How does a small protein hold on to a surface that is oily in one place and positively charged in another? That is the problem at this site on the universal stress protein from *Desulfocurvibacter africanus*. Greasy side chains from a loop and a helix sit close to arginines and a lysine, and beside them runs a strand whose backbone can pair with a strand of the binder. Oily groups want oily neighbours, and charges want opposite charges. One binder must satisfy both.

Everything said here about structure and binding comes from computed models; nobody has measured any of it.

The target's sequence is: MKILAAIDQSTYAEKVLAKAIDLAKREEVELTILSVVEPNFADAAEIGAQQVIFEQFRKNAENLVNQAQQKAKNQGVAAKTLVLEGTSVASRIVQHAEQHGVDLIIMGHKGRSAIERFLVGSVASRVVAYAPCSVLVVR

The starting binder's sequence is: SRLRPLERLRFHTAPDEETEADVEGYIYEDEDTGNLYFVMKMSFKAGQIAYGIYDYREDEILFEPTLESGRRALRAR

Where does this binder begin? In its model, binder Phe63 lies against target Val120, Val128 and Val137, while binder Phe44 covers Ser125 and Ala129. Binder Asp16 and Glu18 pair with target Arg126, Glu60 with Lys19, and Asp59 with Arg139. The backbones of binder Asp59, Ile61 and Phe63 hydrogen-bond to the target strand. Each design below alters the current lead, which at first is this starting binder.

## Glu18 and Phe63

Take p.Glu18Trp/p.Phe63Lys. Loop residue Glu18 forms a salt bridge with target Arg126, and strand residue Phe63 fills the space by Val120, Val128 and Val137. Do these mutations tend to improve or spoil binding? They are predicted to spoil it, by a large margin, so the current lead stays. The model gives no trustworthy pose, so new contacts can't be read. A likely factor is lysine's charge, poorly suited to a cluster of valines.

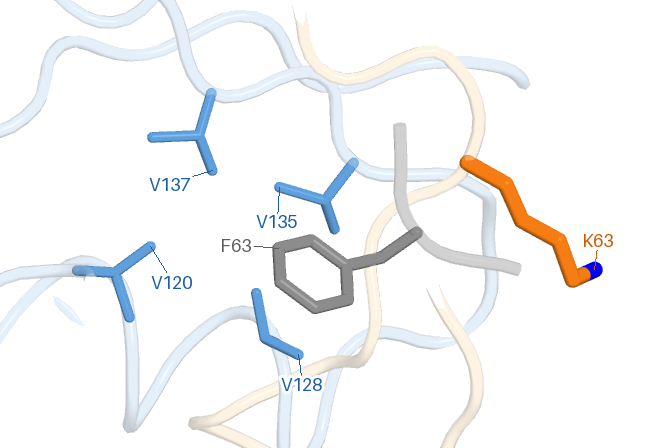
The p.Phe63Lys mutation laid onto the earlier design's pose, with the old side chain in gray, the new one in orange and target Val120, Val128, Val135 and Val137 in blue. Here and below, any dashes link polar atoms that lie close in one sampled model; the text counts only contacts that most of the models share.

## Glu7 and Glu64

Next comes p.Glu7Arg/p.Glu64Tyr. Glu7, on the first strand, has no steady target contact; Glu64, on the last, only grazes Ser134. Is this a worse binder than the current lead? No, it is predicted to bind better, and it becomes the new lead. Yet Arg7 still touches nothing steadily and Tyr64 still only grazes Ser134. Elsewhere Ile61 gains Arg139, while Leu9 and Phe11 lose Phe118 and Tyr54 loses Arg117. These contacts do not explain the gain.

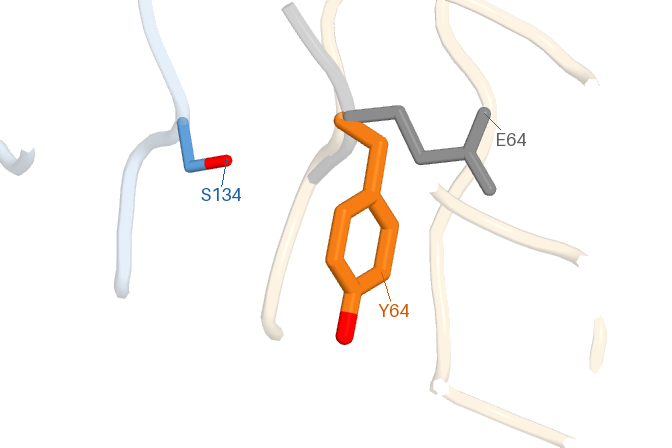
The p.Glu64Tyr mutation beside target Ser134.

## Asp16 and Glu60

Now p.Asp16Gln/p.Glu60Asp. Loop residue Asp16 packs against target Ser122 and pairs with Arg126; strand residue Glu60 pairs with Lys19 and rests on Leu136. What happens to recognition of the target? It suffers badly, according to the prediction, and the lead is unchanged. Asp60 keeps both of its partners, but Gln16 merely brushes Ser122. Pro15 also loses Gly121 and Ser122. Neutral glutamine cannot form the salt bridge with Arg126, which may contribute, though the two mutations are not separated.

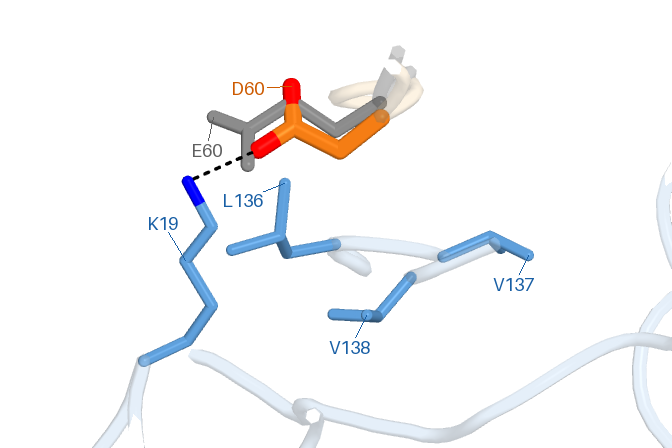
The p.Glu60Asp mutation with target Lys19, Leu136, Val137 and Val138.

## Phe44 and Phe63

Consider p.Phe44Gln/p.Phe63Ile. Phe44, on the third strand, covers target Ser125, Val128 and Ala129, and Phe63 sits against the three valines. A colleague thinks this variant binds more poorly than the current lead; is that true? Yes, the model agrees, and the predicted loss is large. The lead is kept. With no reliable pose, we cannot say what the new side chains touch. Both mutations remove an aromatic ring from an oily part of the interface, a plausible cause that cannot be assigned to either one.

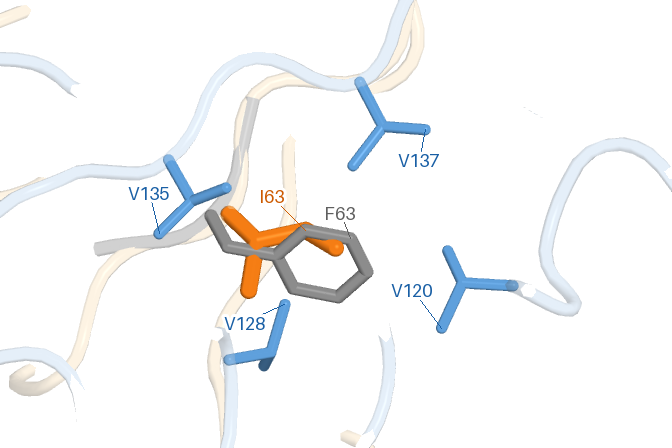
The p.Phe63Ile mutation with target Val120, Val128, Val135 and Val137.

## Glu60 and Phe63

What of p.Glu60Pro/p.Phe63Leu? Glu60 pairs with target Lys19 and packs on Leu136; its strand neighbour Phe63 packs on Val120, Val128 and Val137. Does the pair tend to improve or spoil binding? It is expected to spoil it severely, and the design is set aside. Again no pose can be relied on. Proline is rigid and often fits poorly within a strand, so it may share the blame with the smaller leucine.

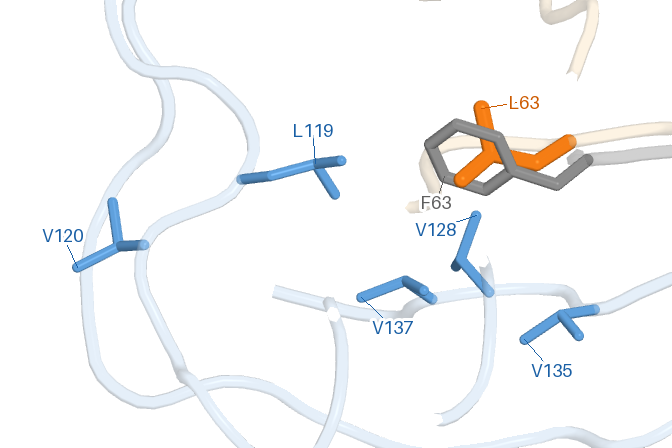
The p.Phe63Leu mutation with target Leu119, Val120, Val128, Val135 and Val137.

## Asp16 and Phe63

Suppose the ring at 63 grows instead: p.Asp16Asn/p.Phe63Trp. Asp16 pairs with target Arg126, and Phe63 packs on the valines while its backbone hydrogen-bonds to Val135. Is this a worse binder than the current lead? Yes, much worse by prediction, so the lead stands. Trp63 keeps the backbone bond and packs on Val128 and Val135, but loses Val120 and Val137. Asn16 just skims Ser122 and Arg126. Tryptophan may be too large to settle where phenylalanine did, though Asn16 could matter too.

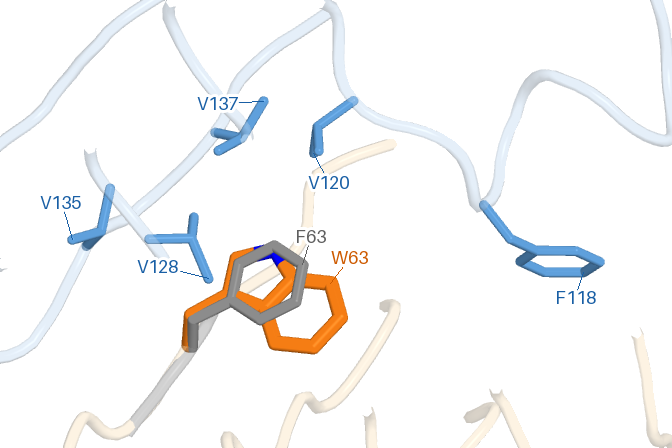
The p.Phe63Trp mutation with target Phe118, Val120, Val128, Val135 and Val137.

## Ile61 and Leu62

Stay on the last strand for p.Ile61Met/p.Leu62Phe. Ile61 packs on target Leu119 and Arg139, and its backbone bonds to Val137; Leu62 rests on Leu136. How does recognition fare? It is predicted to weaken, clearly though not drastically, and the lead remains in place. Met61 keeps its backbone bond but now packs on Phe118, and Phe62 stays on Leu136. Nearby, Asp59 loses its backbone bond to Arg139 and Phe63 loses Val120. The larger ring at 62 may disturb the strand, but methionine is an equal suspect.

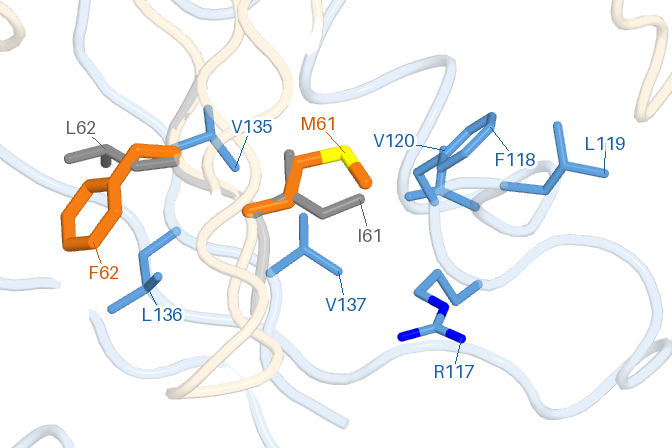
The p.Ile61Met and p.Leu62Phe mutations with target Arg117, Phe118, Leu119, Val120, Val135, Leu136 and Val137.

## Met40 and Arg77

Here is p.Met40Phe/p.Arg77Val. Met40, on the third strand, packs on target Leu119, while Arg77, at the chain's end, has no steady contact. Would a colleague be right to expect poorer binding than the current lead's? No, the model favors this variant, and it takes over as the lead. Phe40 still packs on Leu119, and Val77 still touches nothing. Phenylalanine is a good oily partner for leucine, which may help, though the mutation at 77 was made alongside it.

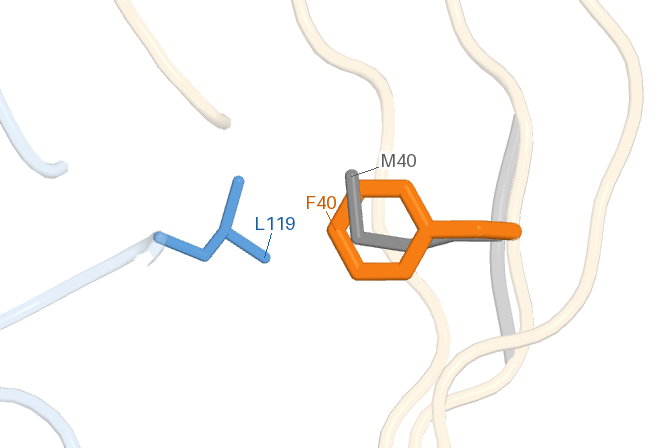
The p.Met40Phe mutation beside target Leu119.

## Phe40 and Ile61

Can leucine serve at both positions in p.Phe40Leu/p.Ile61Leu? Phe40 packs on target Leu119; Ile61 packs on Leu119 and Arg139 and bonds through its backbone to Val137. Is binding improved or spoiled? Spoiled, and heavily, in the prediction, so the lead carries on. Leu40 has no steady contact, and Leu61 keeps only its backbone bond. Both lose their hold on Leu119, which probably costs oily contact, in shares we cannot divide.

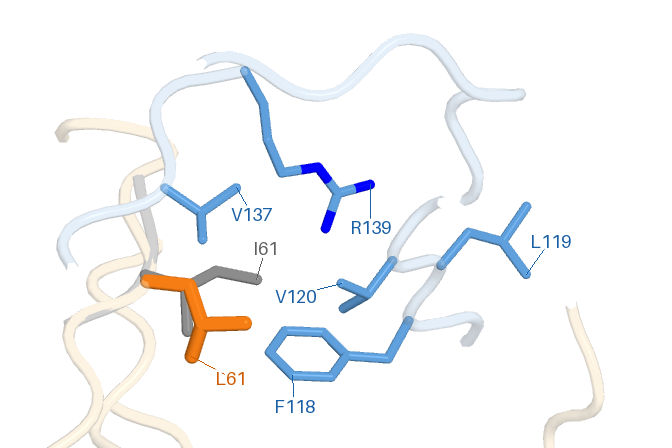
The p.Ile61Leu mutation with target Phe118, Leu119, Val120, Val137 and Arg139.

## Thr19 and Leu62

Now try p.Thr19Val/p.Leu62Pro. Loop residue Thr19 packs on target Ser125 and Arg126, and strand residue Leu62 on Leu136. Is the result a worse binder than the current lead? Yes, far worse as modelled, and it is not carried forward. Val19 and Pro62 keep those same contacts, and Asp16 even gains a hydrogen bond to Ser122. But Asp59 loses its salt bridge with Arg139. Rigid proline may upset the strand, although Val19 is not cleared.

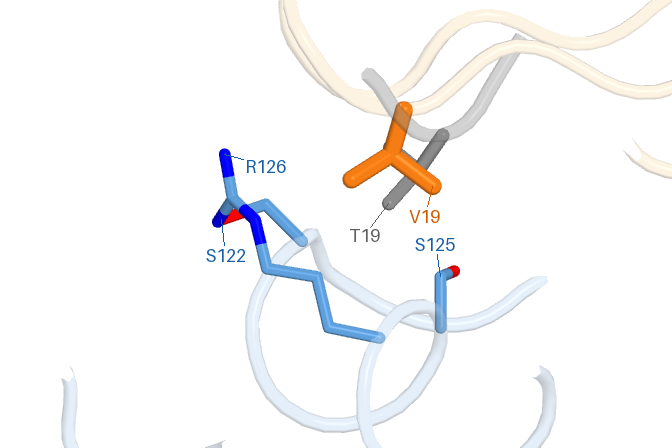
The p.Thr19Val mutation with target Ser122, Ser125 and Arg126.

## Pro15 and Phe44

What if a loop residue and an aromatic one change together, as in p.Pro15Lys/p.Phe44Gly? Pro15 packs on target Phe118, Gly121 and Ser122; Phe44 covers Ser125, Val128 and Ala129. What becomes of recognition? It drops sharply in the prediction, and the lead holds. No dependable pose emerges. Glycine has no side chain with which to cover Val128 and Ala129, a likely part of the loss, but lysine at 15 may also contribute.

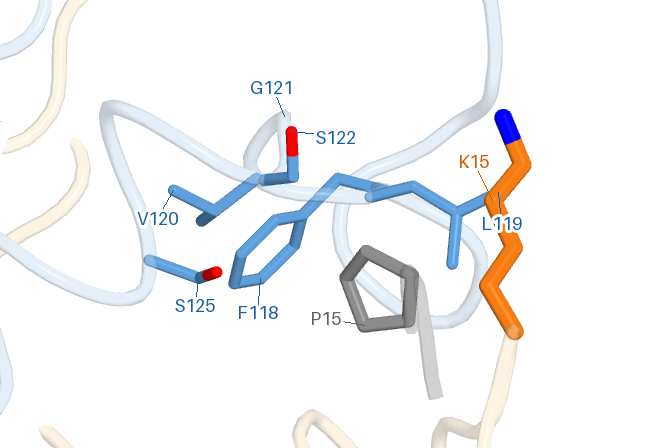
The p.Pro15Lys mutation with target Phe118, Leu119, Val120, Gly121, Ser122 and Ser125.

## Tyr54 and Arg72

Look at p.Tyr54Asn/p.Arg72Lys. Tyr54, on the fourth strand, lightly touches target Arg139; Arg72, on the binder's helix, has no steady contact. A colleague suspects weaker binding than the lead's. Is that so? Yes, and the predicted drop is large, leaving the lead where it was. Curiously, Asn54 gains a hydrogen bond to Arg139 and Glu60 gains Val138, while Phe44 loses Ser125. Lys72 remains without contact. These changes do not account for so large a loss.

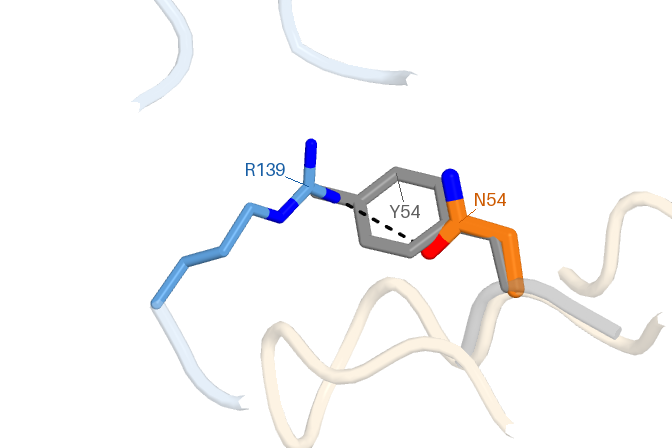
The p.Tyr54Asn mutation beside target Arg139.

## Val23 and Phe44

Does a bigger ring do the job at 44? In p.Val23Thr/p.Phe44Trp, Val23 grazes target Leu119 and Phe44 packs on Ser125, Val128 and Ala129. Is binding expected to improve or spoil? To spoil, plainly but not severely, so the lead is retained. Trp44 hydrogen-bonds to Ser125 and still packs on Val128 and Ala129, while Thr23 touches nothing steadily. Pro15 loses Gly121, Ile61 loses Arg139 and Phe63 loses Val120. Tryptophan's bulk may disturb these neighbours, though Thr23 could play a part.

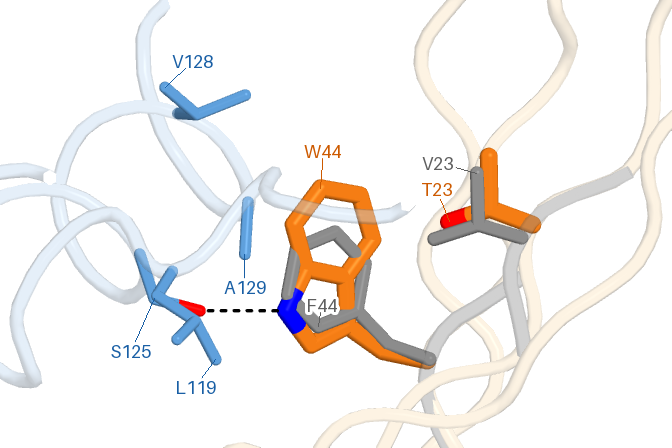
The p.Phe44Trp and p.Val23Thr mutations with target Leu119, Ser125, Val128 and Ala129.

## Tyr64 and Arg75

Consider p.Tyr64Glu/p.Arg75Ala, which returns position 64 to its starting residue. Tyr64 barely meets target Ser134, and helix residue Arg75 has no steady contact. Is this a worse binder than the current lead? No, a better one by prediction, and it becomes the lead. Glu64 now packs on Ser134 and hydrogen-bonds to it; Ala75 makes no contact. Polar glutamate suits polar serine, a possible reason, but the mutation at 75 is not ruled out.

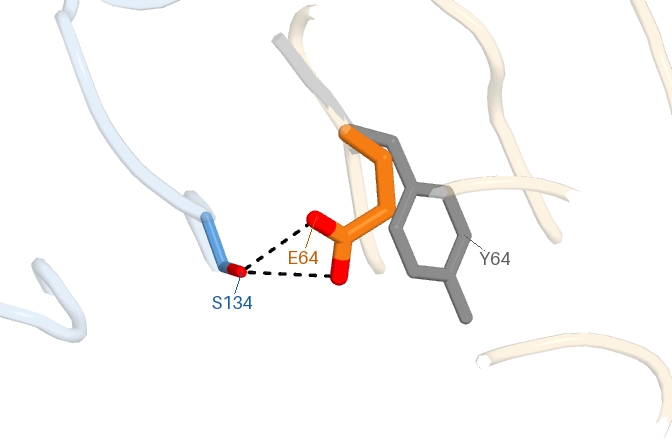
The p.Tyr64Glu mutation beside target Ser134.

## Ser1 and Thr13

Would more oil help near the loop? In p.Ser1Arg/p.Thr13Phe, Ser1 has no steady contact and Thr13, on the first strand, skims target Phe118 and Leu119. How is recognition affected? It is predicted to suffer greatly, and the lead is kept. Phe13 does pack on Leu119 and Val120, and Arg1 touches nothing. But Pro15 loses Phe118 and Gly121, and Thr19 loses Ser125. The large ring may crowd out the neighbouring loop's contacts.

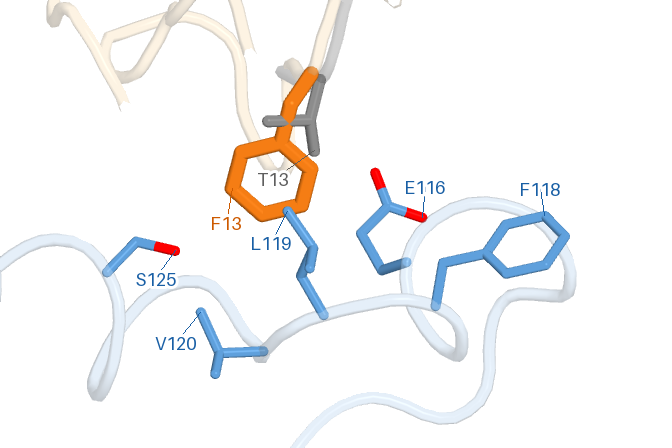
The p.Thr13Phe mutation with target Glu116, Phe118, Leu119, Val120 and Ser125.

## Ala50 and Ile61

Methionine returns at 61 in p.Ala50Gly/p.Ile61Met. Ala50, on the fourth strand, brushes target Val128; Ile61 packs on Leu119 and Arg139 and bonds through its backbone to Val137. Does this variant bind more poorly than the lead, as a colleague believes? Yes, moderately so in the model, and the lead does not change. Met61 packs on Phe118, Leu119 and Val137 and keeps its backbone bond, while Gly50 touches nothing. Glu18 gains Tyr130, but Pro15 and Asp16 lose Ser122. With gains and losses mixed, the contacts leave the cause open.

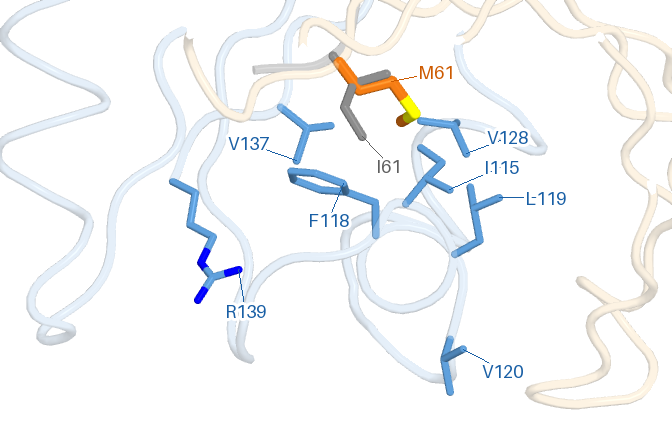
The p.Ile61Met mutation with target Ile115, Phe118, Leu119, Val120, Val128, Val137 and Arg139.

## Glu60 and Phe63, again

What if the charge at 60 is reversed, in p.Glu60Arg/p.Phe63Trp? Glu60 pairs with target Lys19 and packs on Leu136; Phe63 packs on Val120, Val128 and Val137. Does this improve or spoil binding? It is predicted to spoil it badly, and the lead survives. No pose is firm enough to read. Arginine would bring a positive charge towards positive Lys19, a likely penalty, on top of whatever tryptophan costs.

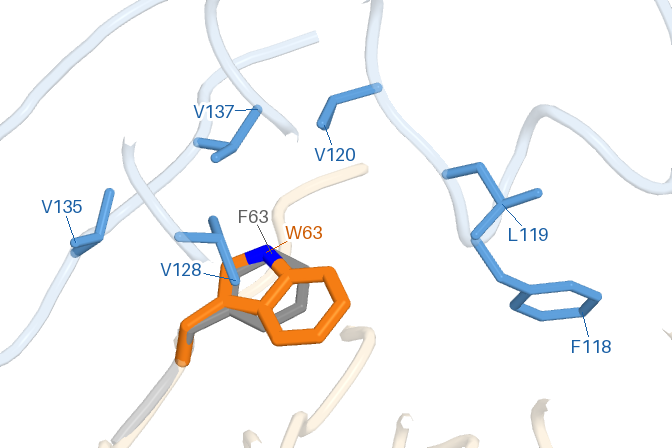
The p.Phe63Trp mutation with target Phe118, Leu119, Val120, Val128, Val135 and Val137.

## Leu36 and Tyr54

Now p.Leu36Glu/p.Tyr54Lys. Leu36, on the third strand, has no steady contact, and Tyr54 only grazes target Arg139. Is this a worse binder than the current lead? No, it is predicted to bind better, and it becomes the lead. Lys54 hydrogen-bonds to the backbone of Arg117 and packs on Phe118, though its charge sits near the like charge of Arg139. Ile61 loses Arg139, and Glu36 touches nothing. The new contacts at 54 may outweigh the repulsion, but Glu36 could also contribute.

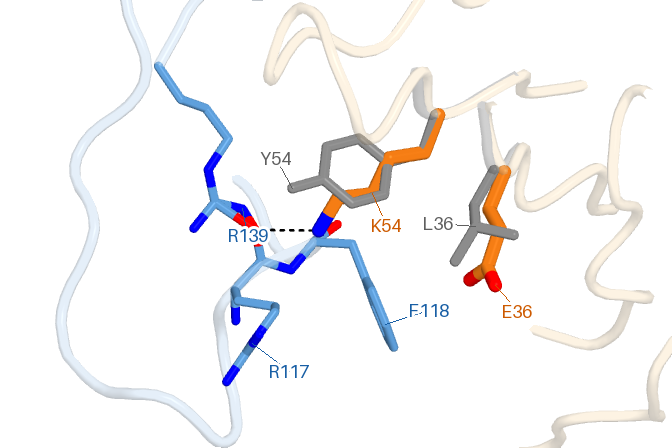
The p.Tyr54Lys and p.Leu36Glu mutations with target Arg117, Phe118 and Arg139.

## Met42 and Glu60

Does position 60 need a charge at all? In p.Met42Ile/p.Glu60Ile, Met42 has no steady contact, while Glu60 pairs with target Lys19 and packs on Leu136 and Val138. What happens to recognition? It is predicted to stay about the same, so the lead is not replaced. Ile60 gives up the salt bridge but still packs on Leu136 and Val138, Ile61 regains Arg139, and Ile42 touches nothing. Oily isoleucine suits those two target residues, which may make up for the lost charge pair.

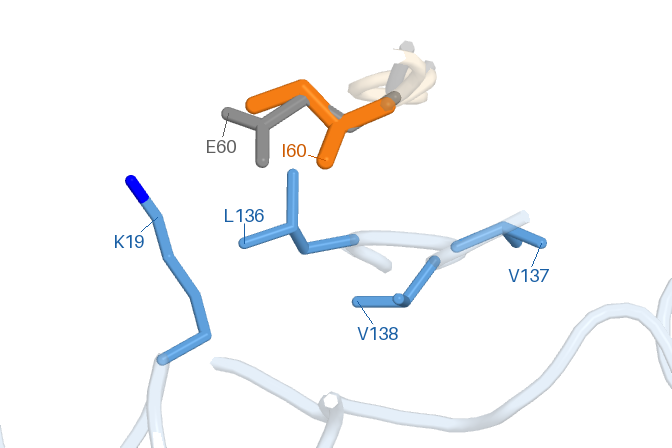
The p.Glu60Ile mutation with target Lys19, Leu136, Val137 and Val138.

## What this target wants

The best design overall is the one that brought in p.Leu36Glu/p.Tyr54Lys, and it is predicted to bind far better than the starting binder. It also carries Arg7, Phe40, Ala75 and Val77.

The final binder's sequence is: SRLRPLRRLRFHTAPDEETEADVEGYIYEDEDTGNEYFVFKMSFKAGQIAYGIKDYREDEILFEPTLESGRRALAAV

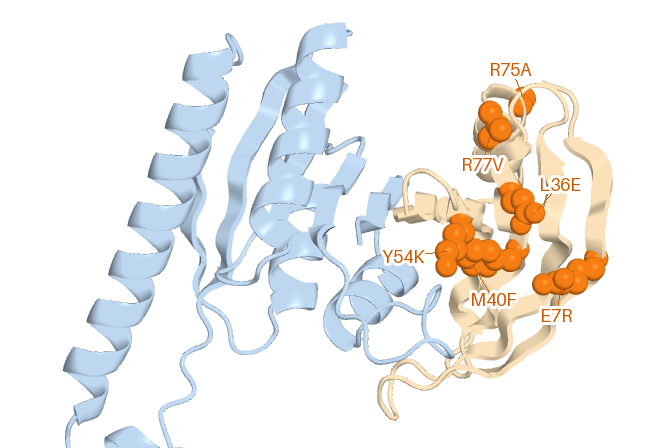
The whole final complex, with the target in pale blue, the binder in pale orange and the side chains that differ from the start as orange spheres.

So what should a binder bring to this surface? Above all, the predictions favor phenylalanine at 63, against target Val120, Val128 and Val137. Lysine, isoleucine, leucine and tryptophan there all came with large predicted losses, though always alongside a second mutation. Phenylalanine is also favored at 44, over Ser125, Val128 and Ala129: the designs with glutamine or glycine fell far, the one with tryptophan less so.

Along the pairing strand, isoleucine at 61 and leucine at 62 outlast every replacement tried. Proline at 60 or 62 is best avoided, as is arginine at 60, near Lys19. Glutamate works at 60, but isoleucine looks comparable, so the salt bridge there seems dispensable.

By Arg126, the predictions favor keeping acids at 16 and 18. The evidence is indirect, since every change there had a partner, and in the final model only Glu18 still forms the salt bridge. Lysine at 54, reaching Arg117 and Phe118, and glutamate at 64, beside Ser134, look useful. Phenylalanine at 40 also looks better than methionine or leucine, although its contact with Leu119 is absent from the final model. Near the loop, small Thr13 seems safer than a bulky ring.

Several gains came with mutations that touch nothing on the target, and their share remains unknown.